User: The target is a TauD/TfdA family dioxygenase: MLKVLEPLIAAALETGWATGFGSISDVRIEAMRLGLTEVANRHGNPTMTTLRPVSPKEANPNSLSAQYGRDAQPLHTDGAHLKDPPDLVVLACDDVNLTPTRLWVRKEGRVRYSAPQHVCHGVFLVQNGKESFYSTAYTKGRYRYDPGCMTPCDARSRETVKFFSDAMGRSAEHFWDVAGKLLVIDNRQALHARASASDDPQRTLHRISFHLKGEGK

The starting minibinder is: GATMKNDFIEVPLKVDKVKRNGILEFVVSIELIEIDKKLGIATPVNDDVLVAKTPKEILKKSKKWLEDNKVPKKDIKEVIKLVKEELKEVLAQ

Structure prediction before any mutation:
């Protein structure tokens, strides 16, 4: 019985992310045994995605790749356009590549204010196709942030954009330097970004996302 | 923004006007934080962004949200007073 994913989840929940080894197929099997629910970006779409660097013309219109192409992406959480974003994001490589994944968690905060006041109160318009809703970037004990689908509505949300832009300089790099690496990200507390892939056109990662038992509560 | 505080809870809030699809809307971002003053602990309980098309409606939604979150009646009155003050400023813009 494979137990690759379970210890990585525990570590990611504690510190924001964790690195291990295994295939995306083994992750899916173990996640099913653990009772995790796979999450699609859109109802009816496949839940597992293969990510490749693409030009803006090739990219899906509502993606960060449509805005950034092969250039470095900003820090974000996955599924920010969804009312109920995934709790976990798992990235896997079959082969090594040259484009790191950047990762950021907030290391400090007062217990009663787990995120800065402008992050908790700045209002964004979140767009999901033809539908939209308002949200702050920190809500219900988690981050929600993706400048590709979230438009600031006030001065505090514009400060929030600057806050995450500045956070990039303090982000860690995860290198895809060994074949078969897994990266498990706690999508509620950690933000991530793809570095520039301009020199890495053959970069391929597999991505699958999950709700935890109790649906991220 | 404004915050209602006492020994048992804090309720930070912010009122704004926003425009969505050509329609003006009022929004209230609001949090409920429980305070344990003896232990010095503040625990976030809940938060939301409330939306309505009129000041009367957003006040009603704010009151209902506080009631649903079991905020004591006297504290609700103080929070609603703050929302009204913020609405007055927003309407003057």
């Amino acid at each position: 019985m494979l137990k690759v994913l379970e210890p990585l989840i525990a570590a990611a929940l504690e510190t924001g992310w964790a690195t291990g080894f295994g295939s995306i197929s083994d992750v899916r099997i173990e996640a099913m045994r653990l009772g995790l629910t796979e999450v699609a970006n859109r109802h009816g779409n496949p839940t597992m995605t293969t990510l490749r660097p693409v030009s803006p013309k090739e990219a899906n219109p509502n993606s960060l790749s449509a805005q950034y192409g092969r250039d470095a992406q900003p820090l974000h959480t996955d599924g920010a356009h969804l009312k109920d974003p995934p709790d976990l994001v798992v990235l896997a490589c079959d082969d090594v590549n040259l484009t790191p994944t950047r990762l950021w968690v907030r290391k400090e905060g007062r217990v009663r204010y787990s995120a800065p006041q402008h992050v908790c109160h700045g209002v964004f318009l979140v767009q999901n196709g033809k539908e939209s809703f308002y949200s702050t970037a920190y809500t219900k004990g988690r981050y929600r942030y993706d400048p590709g689908c979230m438009t600031p509505c006030d001065a505090r949300s514009r400060e929030t954009v600057k806050f995450f832009s500045d956070a990039m300089g303090r982000s860690a790099e995860h290198f895809w330097d060994v074949a078969g690496k897994l990266l498990v990200i706690d999508n509620r507390q950690a933000l991530h970004a793809r570095a520039s892939a301009s020199d890495d056109p053959q970069r391929t990662l597999h991505r699958i996302s999950f709700h935890l038992k109790g649906e991220g509560k | 923004g404004a915050t209602m505080k006492n020994d048992f809870i804090e309720v930070p809030l912010k009122v704004d006007k926003v425009k969505r699809n050509g329609i003006l809307e009022f929004v209230v971002s609001i949090e409920l934080i429980e305070i344990d003053k003896k232990l010095g602990i503040a625990t976030p309980v809940n938060d939301d962004v409330l939306v309505a098309k009129t000041p009367k409606e957003i006040l009603k939604k704010s009151k209902k949200w506080l009631e649903d979150n079991k905020v004591p009646k006297k504290d609700i009155k103080e929070v609603i007073k703050l929302v009204k003050e913020e609405l007055k400023e927003v309407l003057a813009q």

Model: Every structure and outcome here is a computed prediction, not a lab result.

User: Would the S29F mutant hurt the binder's grip on the target?

Model: Yes, it is predicted to weaken binding greatly. S29 hydrogen-bonds to the target's H121 and rests against it. With phenylalanine, no reliable bound arrangement emerges, perhaps because the ring cannot fit. The start remains the working design.

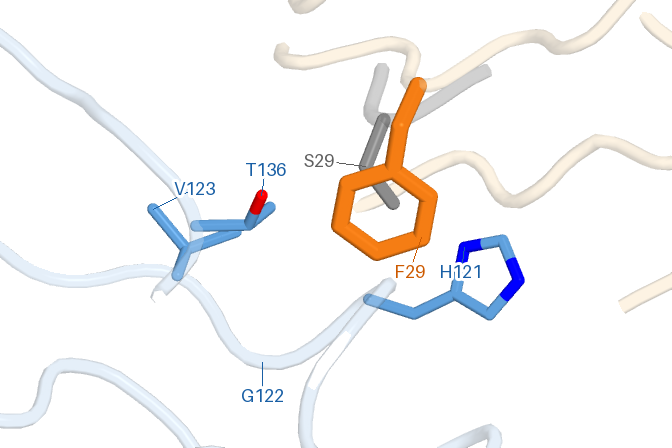
S29F near target H121, G122, V123 and T136, with the old side chain gray, the new one orange and target residues blue. Each close-up shows one of several predicted models, with close polar atoms joined by dashes; only those that persist from model to model count as bonds in the text.

User: Does I33L with D48V compromise binding?

Model: Yes, modelled binding suffers, so both are dropped. Position 33 still lies against target Y113, and position 48 still only grazes target K140. These contacts don't explain the loss or single out either change.

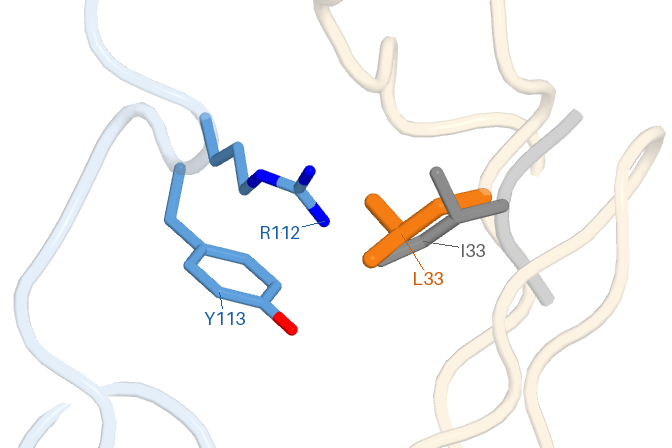
I33L beside target R112 and Y113.

User: Gain, loss or no change from D16V?

Model: A large predicted gain. D16 puts a negative charge near the target's D154, whereas valine nestles against both D154 and V123. Trading repulsion for nonpolar contact likely outweighs the contacts that binder K14 and R20 lose with target R156 and Y134. D16V enters the working design.

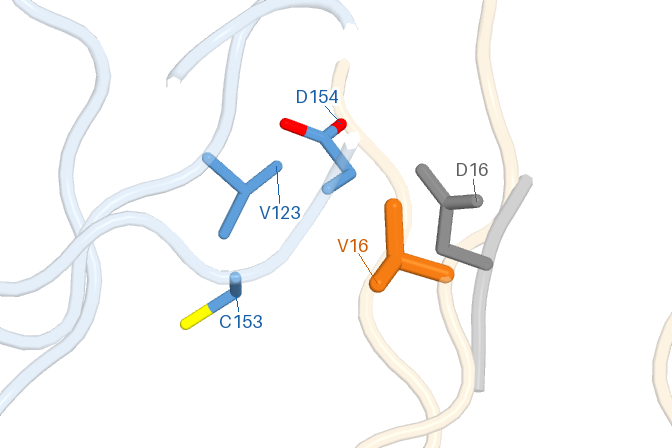
D16V beside target V123, C153 and D154.

User: In your view, is V18A with A42K a gain or a loss?

Model: Seemingly a loss in the prediction, so neither stays. A18 still touches target Y134 and C153, while position 42 has no lasting contact before or after. Alanine may fill the space less well, but its effect isn't isolated.

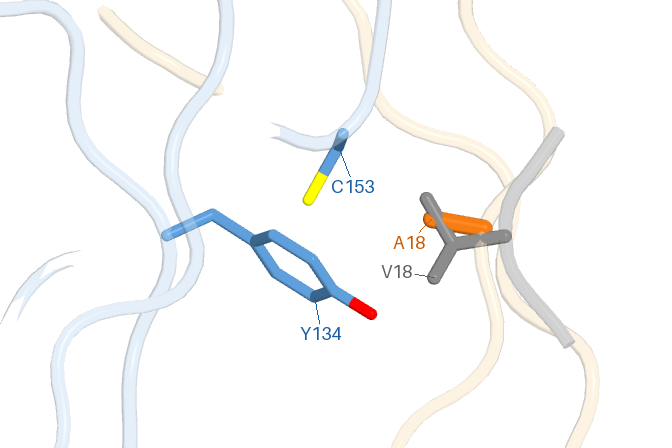
V18A beside target Y134 and C153.

User: Would N46D hurt the binder's grip?

Model: No, binding is expected to hold steady. N46 only brushes target K140, and aspartate forms a salt bridge with it. The cost of drawing charges out of water may cancel that attraction. The working design keeps N46.

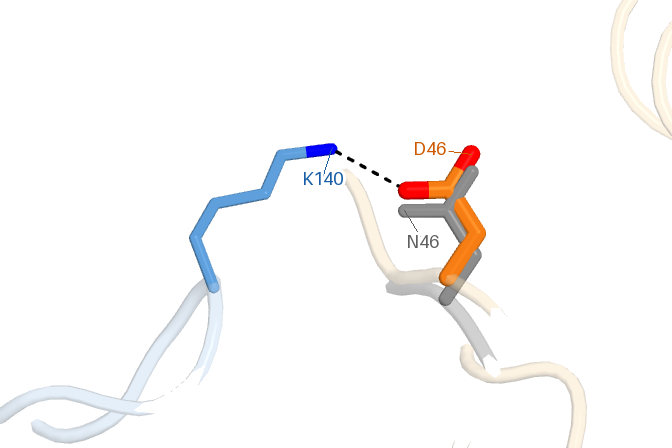
N46D beside target K140.

User: Does D47F compromise binding relative to the working design?

Model: Yes, severely, according to the prediction. D47 sits against target T139 and hydrogen-bonds with T139 and K140. The mutant cannot be placed with confidence, suggesting that a bulky nonpolar ring is a poor match for this loop. D47 stays.

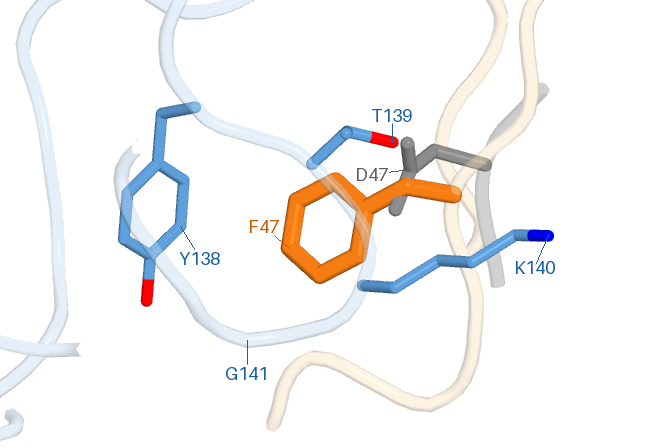
D47F beside target Y138, T139, K140 and G141.

User: Gain, loss or no change from P12N with T43M?

Model: A predicted loss, and both are set aside. P12 leans on target H121, but asparagine only skims H121 and Q117, and binder S29 also stops resting on that histidine. Position 43 makes no stable contact either way, so P12N is the likelier cause, though this is unproven.

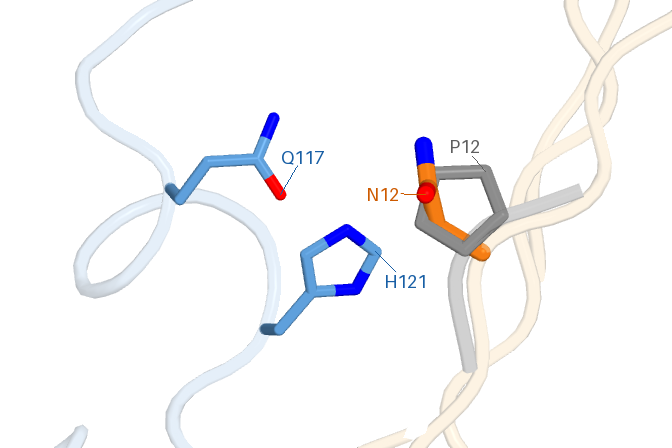
P12N beside target Q117 and H121.

User: Would you call V16M a gain or a loss?

Model: Apparently a loss in computed binding. Methionine still meets target V123 and D154, but binder V18 loses contact with target C153, binder E25 stops pressing on target Y134, and binder S29 loses its hydrogen bond to target H121. The longer side chain may nudge the surfaces apart. V16 stays.

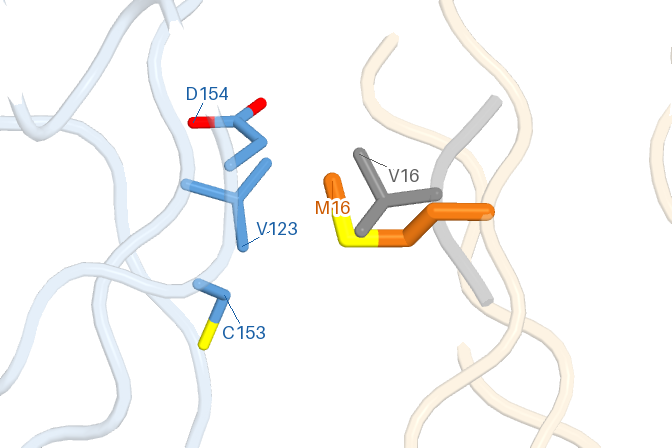
V16M beside target V123, C153 and D154.

User: Would D47Q loosen the binder's hold?

Model: Yes, it is expected to weaken binding. Glutamine still touches target T139, but exchanges the hydrogen bonds with T139 and K140 for ones to the target backbone at C120 and Y138. Its extra carbon may carry the polar end too far. The change is dropped.

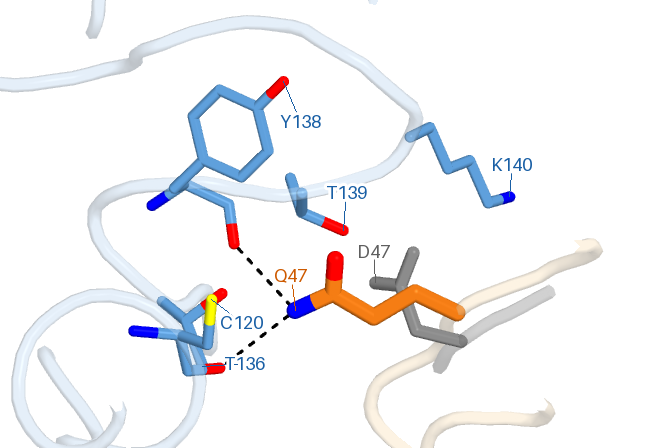
D47Q among target C120, T136, Y138, T139 and K140.

User: Does V49L compromise binding?

Model: Yes, predicted binding falls. Valine lies on target Y134 and S135, and leucine reaches V123 and T136 as well, while binder P12 comes off target H121. The added contacts may reflect crowding more than a better fit. V49 stays.

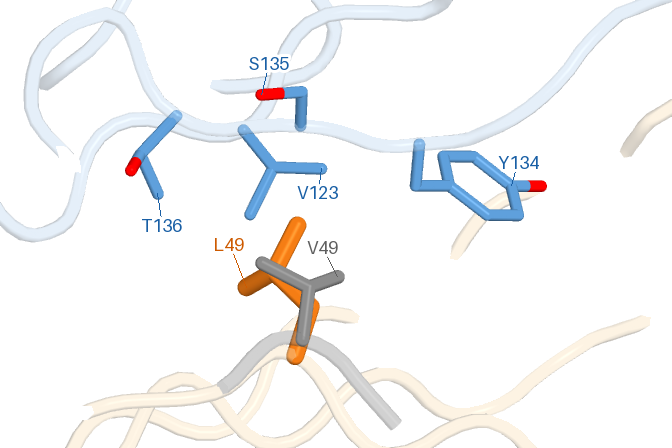
V49L beside target V123, Y134, S135 and T136.

User: Gain, loss or no change from R20G with E25Q?

Model: Essentially no change in the prediction. R20 touches target L125 and hydrogen-bonds to target S132, whereas glycine bonds through its backbone to target Y134. Q25 gives up E25's hydrogen bond and close contact with that tyrosine. These and other shifts may offset each other. Neither change is carried forward.

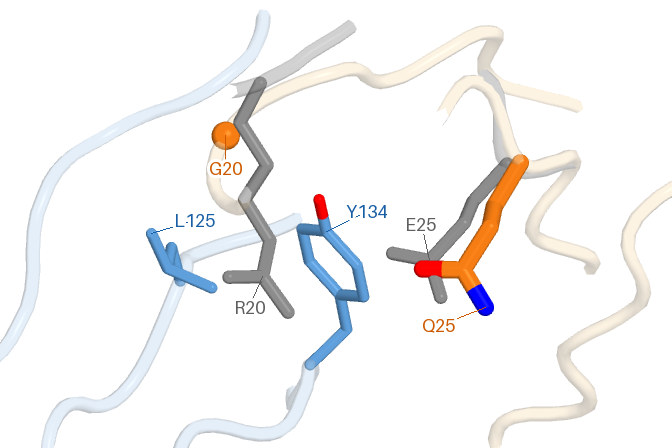
R20G and E25Q near target L125 and Y134, with the old binder laid onto the new pose.

User: How do you read T3I with V51A, as a gain or a loss?

Model: Seemingly neither, a predicted wash. Position 3 has no consistent contact in either form, and alanine at 51 still reaches target Y134, as valine does. The working design is unchanged.

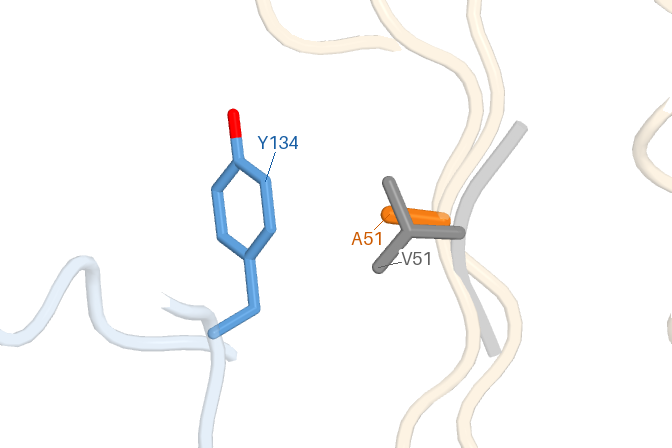
V51A beside target Y134.

User: Would V49F hurt the binder's grip?

Model: Yes, modelled binding drops sharply. Where valine fits against target Y134 and S135, phenylalanine yields no trustworthy complex. Together with leucine's milder loss, this suggests a space that tolerates little extra bulk. V49 is retained.

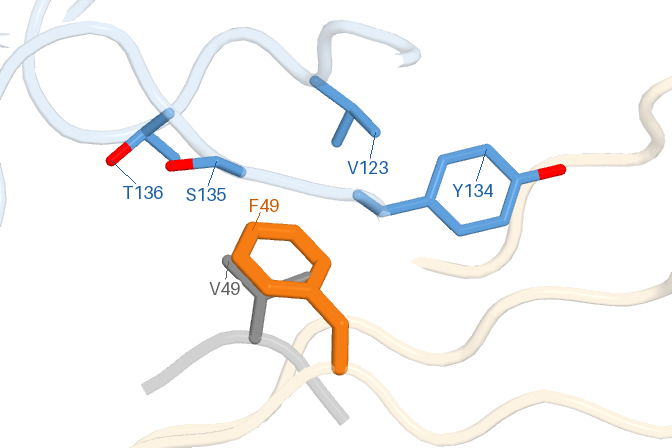
V49F beside target V123, Y134, S135 and T136.

User: Does D47N compromise binding relative to the working design?

Model: No, it is a predicted improvement. Asparagine keeps the contact with target T139 and hydrogen bonds to K140, and bonds to the backbone of target Y138 in place of T139. It has aspartate's length but can donate hydrogen bonds to backbone carbonyls. Since the longer glutamine fares worse, both reach and chemistry probably matter. D47N joins the working design.

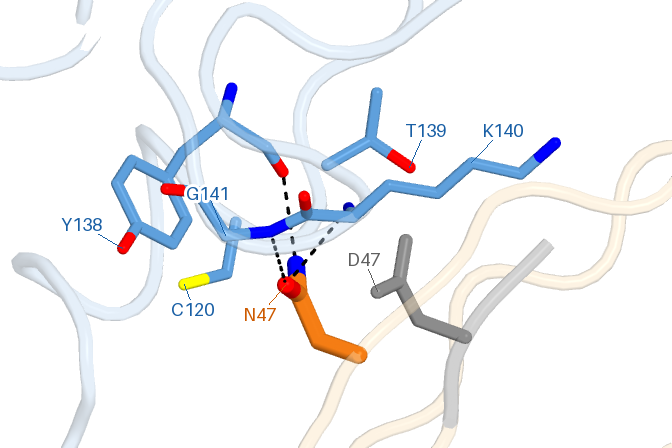
D47N among target C120, Y138, T139, K140 and G141.

User: Gain, loss or no change from V18H?

Model: No appreciable change is predicted. Histidine preserves valine's contacts with target Y134 and C153 and adds a hydrogen bond to Y134, which may only repay the cost of partly burying a polar ring. V18 stays.

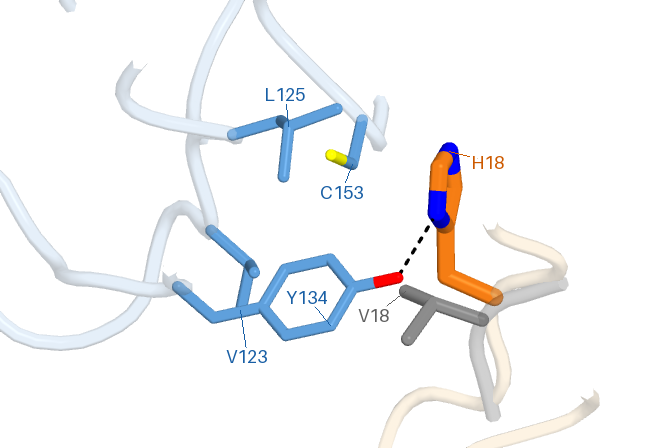
V18H near target V123, L125, Y134 and C153.

User: Is K14N with D48E a gain or a loss, in your view?

Model: Seemingly a gain in predicted binding. K14 touches target H121 and R156, bringing two positive charges close together. Asparagine removes that repulsion, stays against H121, and hydrogen-bonds to its backbone and to target D154. At position 48, aspartate hydrogen-bonds to target T139 and touches K140, while glutamate forms a salt bridge with K140. Either change or both could be responsible, and both are kept.

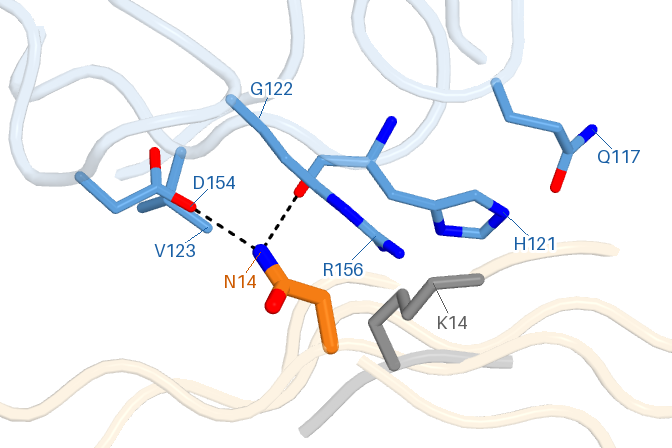
K14N among target Q117, H121, G122, V123, D154 and R156.

User: Which design comes out best overall?

Model: The one carrying K14N, D16V, D47N and D48E, which is predicted to bind far better than the start: GATMKNDFIEVPLNVVKVKRNGILEFVVSIELIEIDKKLGIATPVNNEVLVAKTPKEILKKSKKWLEDNKVPKKDIKEVIKLVKEELKEVLAQ

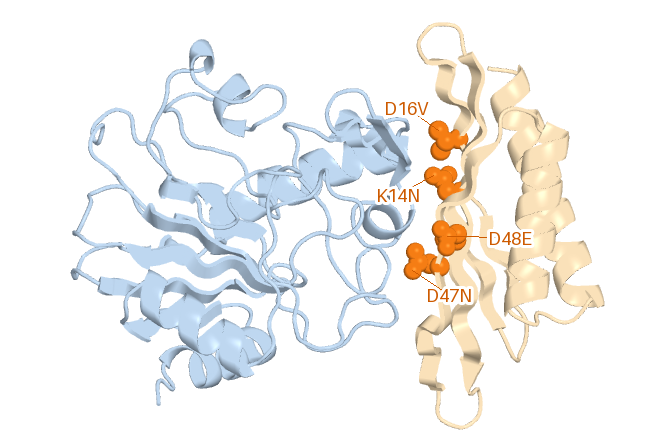
The final complex, with the target pale blue, the binder pale orange and the side chains that differ from the start as orange spheres.

User: What does this target want from a binder?

Model: The predictions favor compact nonpolar side chains on the binder's strands, with V16, V18, V27 and V49 covering the patch formed by target V123, Y134, S135 and C153. Valine is the best of the residues tried at 16 and 49. Around target H121, they favor a small hydrogen-bonding serine at 29 and probably proline at 12.

At the target loop holding T139 and K140, the preference is for a short, neutral amide at binder position 47. Asparagine at 14 and glutamate at 48 are favored as a pair, one neutral near target R156 and the other negative near K140. Binder positions 20, 25, 46 and 51 appear more tolerant, and 18 accepts histidine.

The predictions argue against a negative charge facing target D154 and against extra length or bulk at binder positions 16, 29, 47 and 49, especially phenylalanine at the last three. They favor side chains that fit the available space, since an added salt bridge or hydrogen bond does not always improve modelled binding.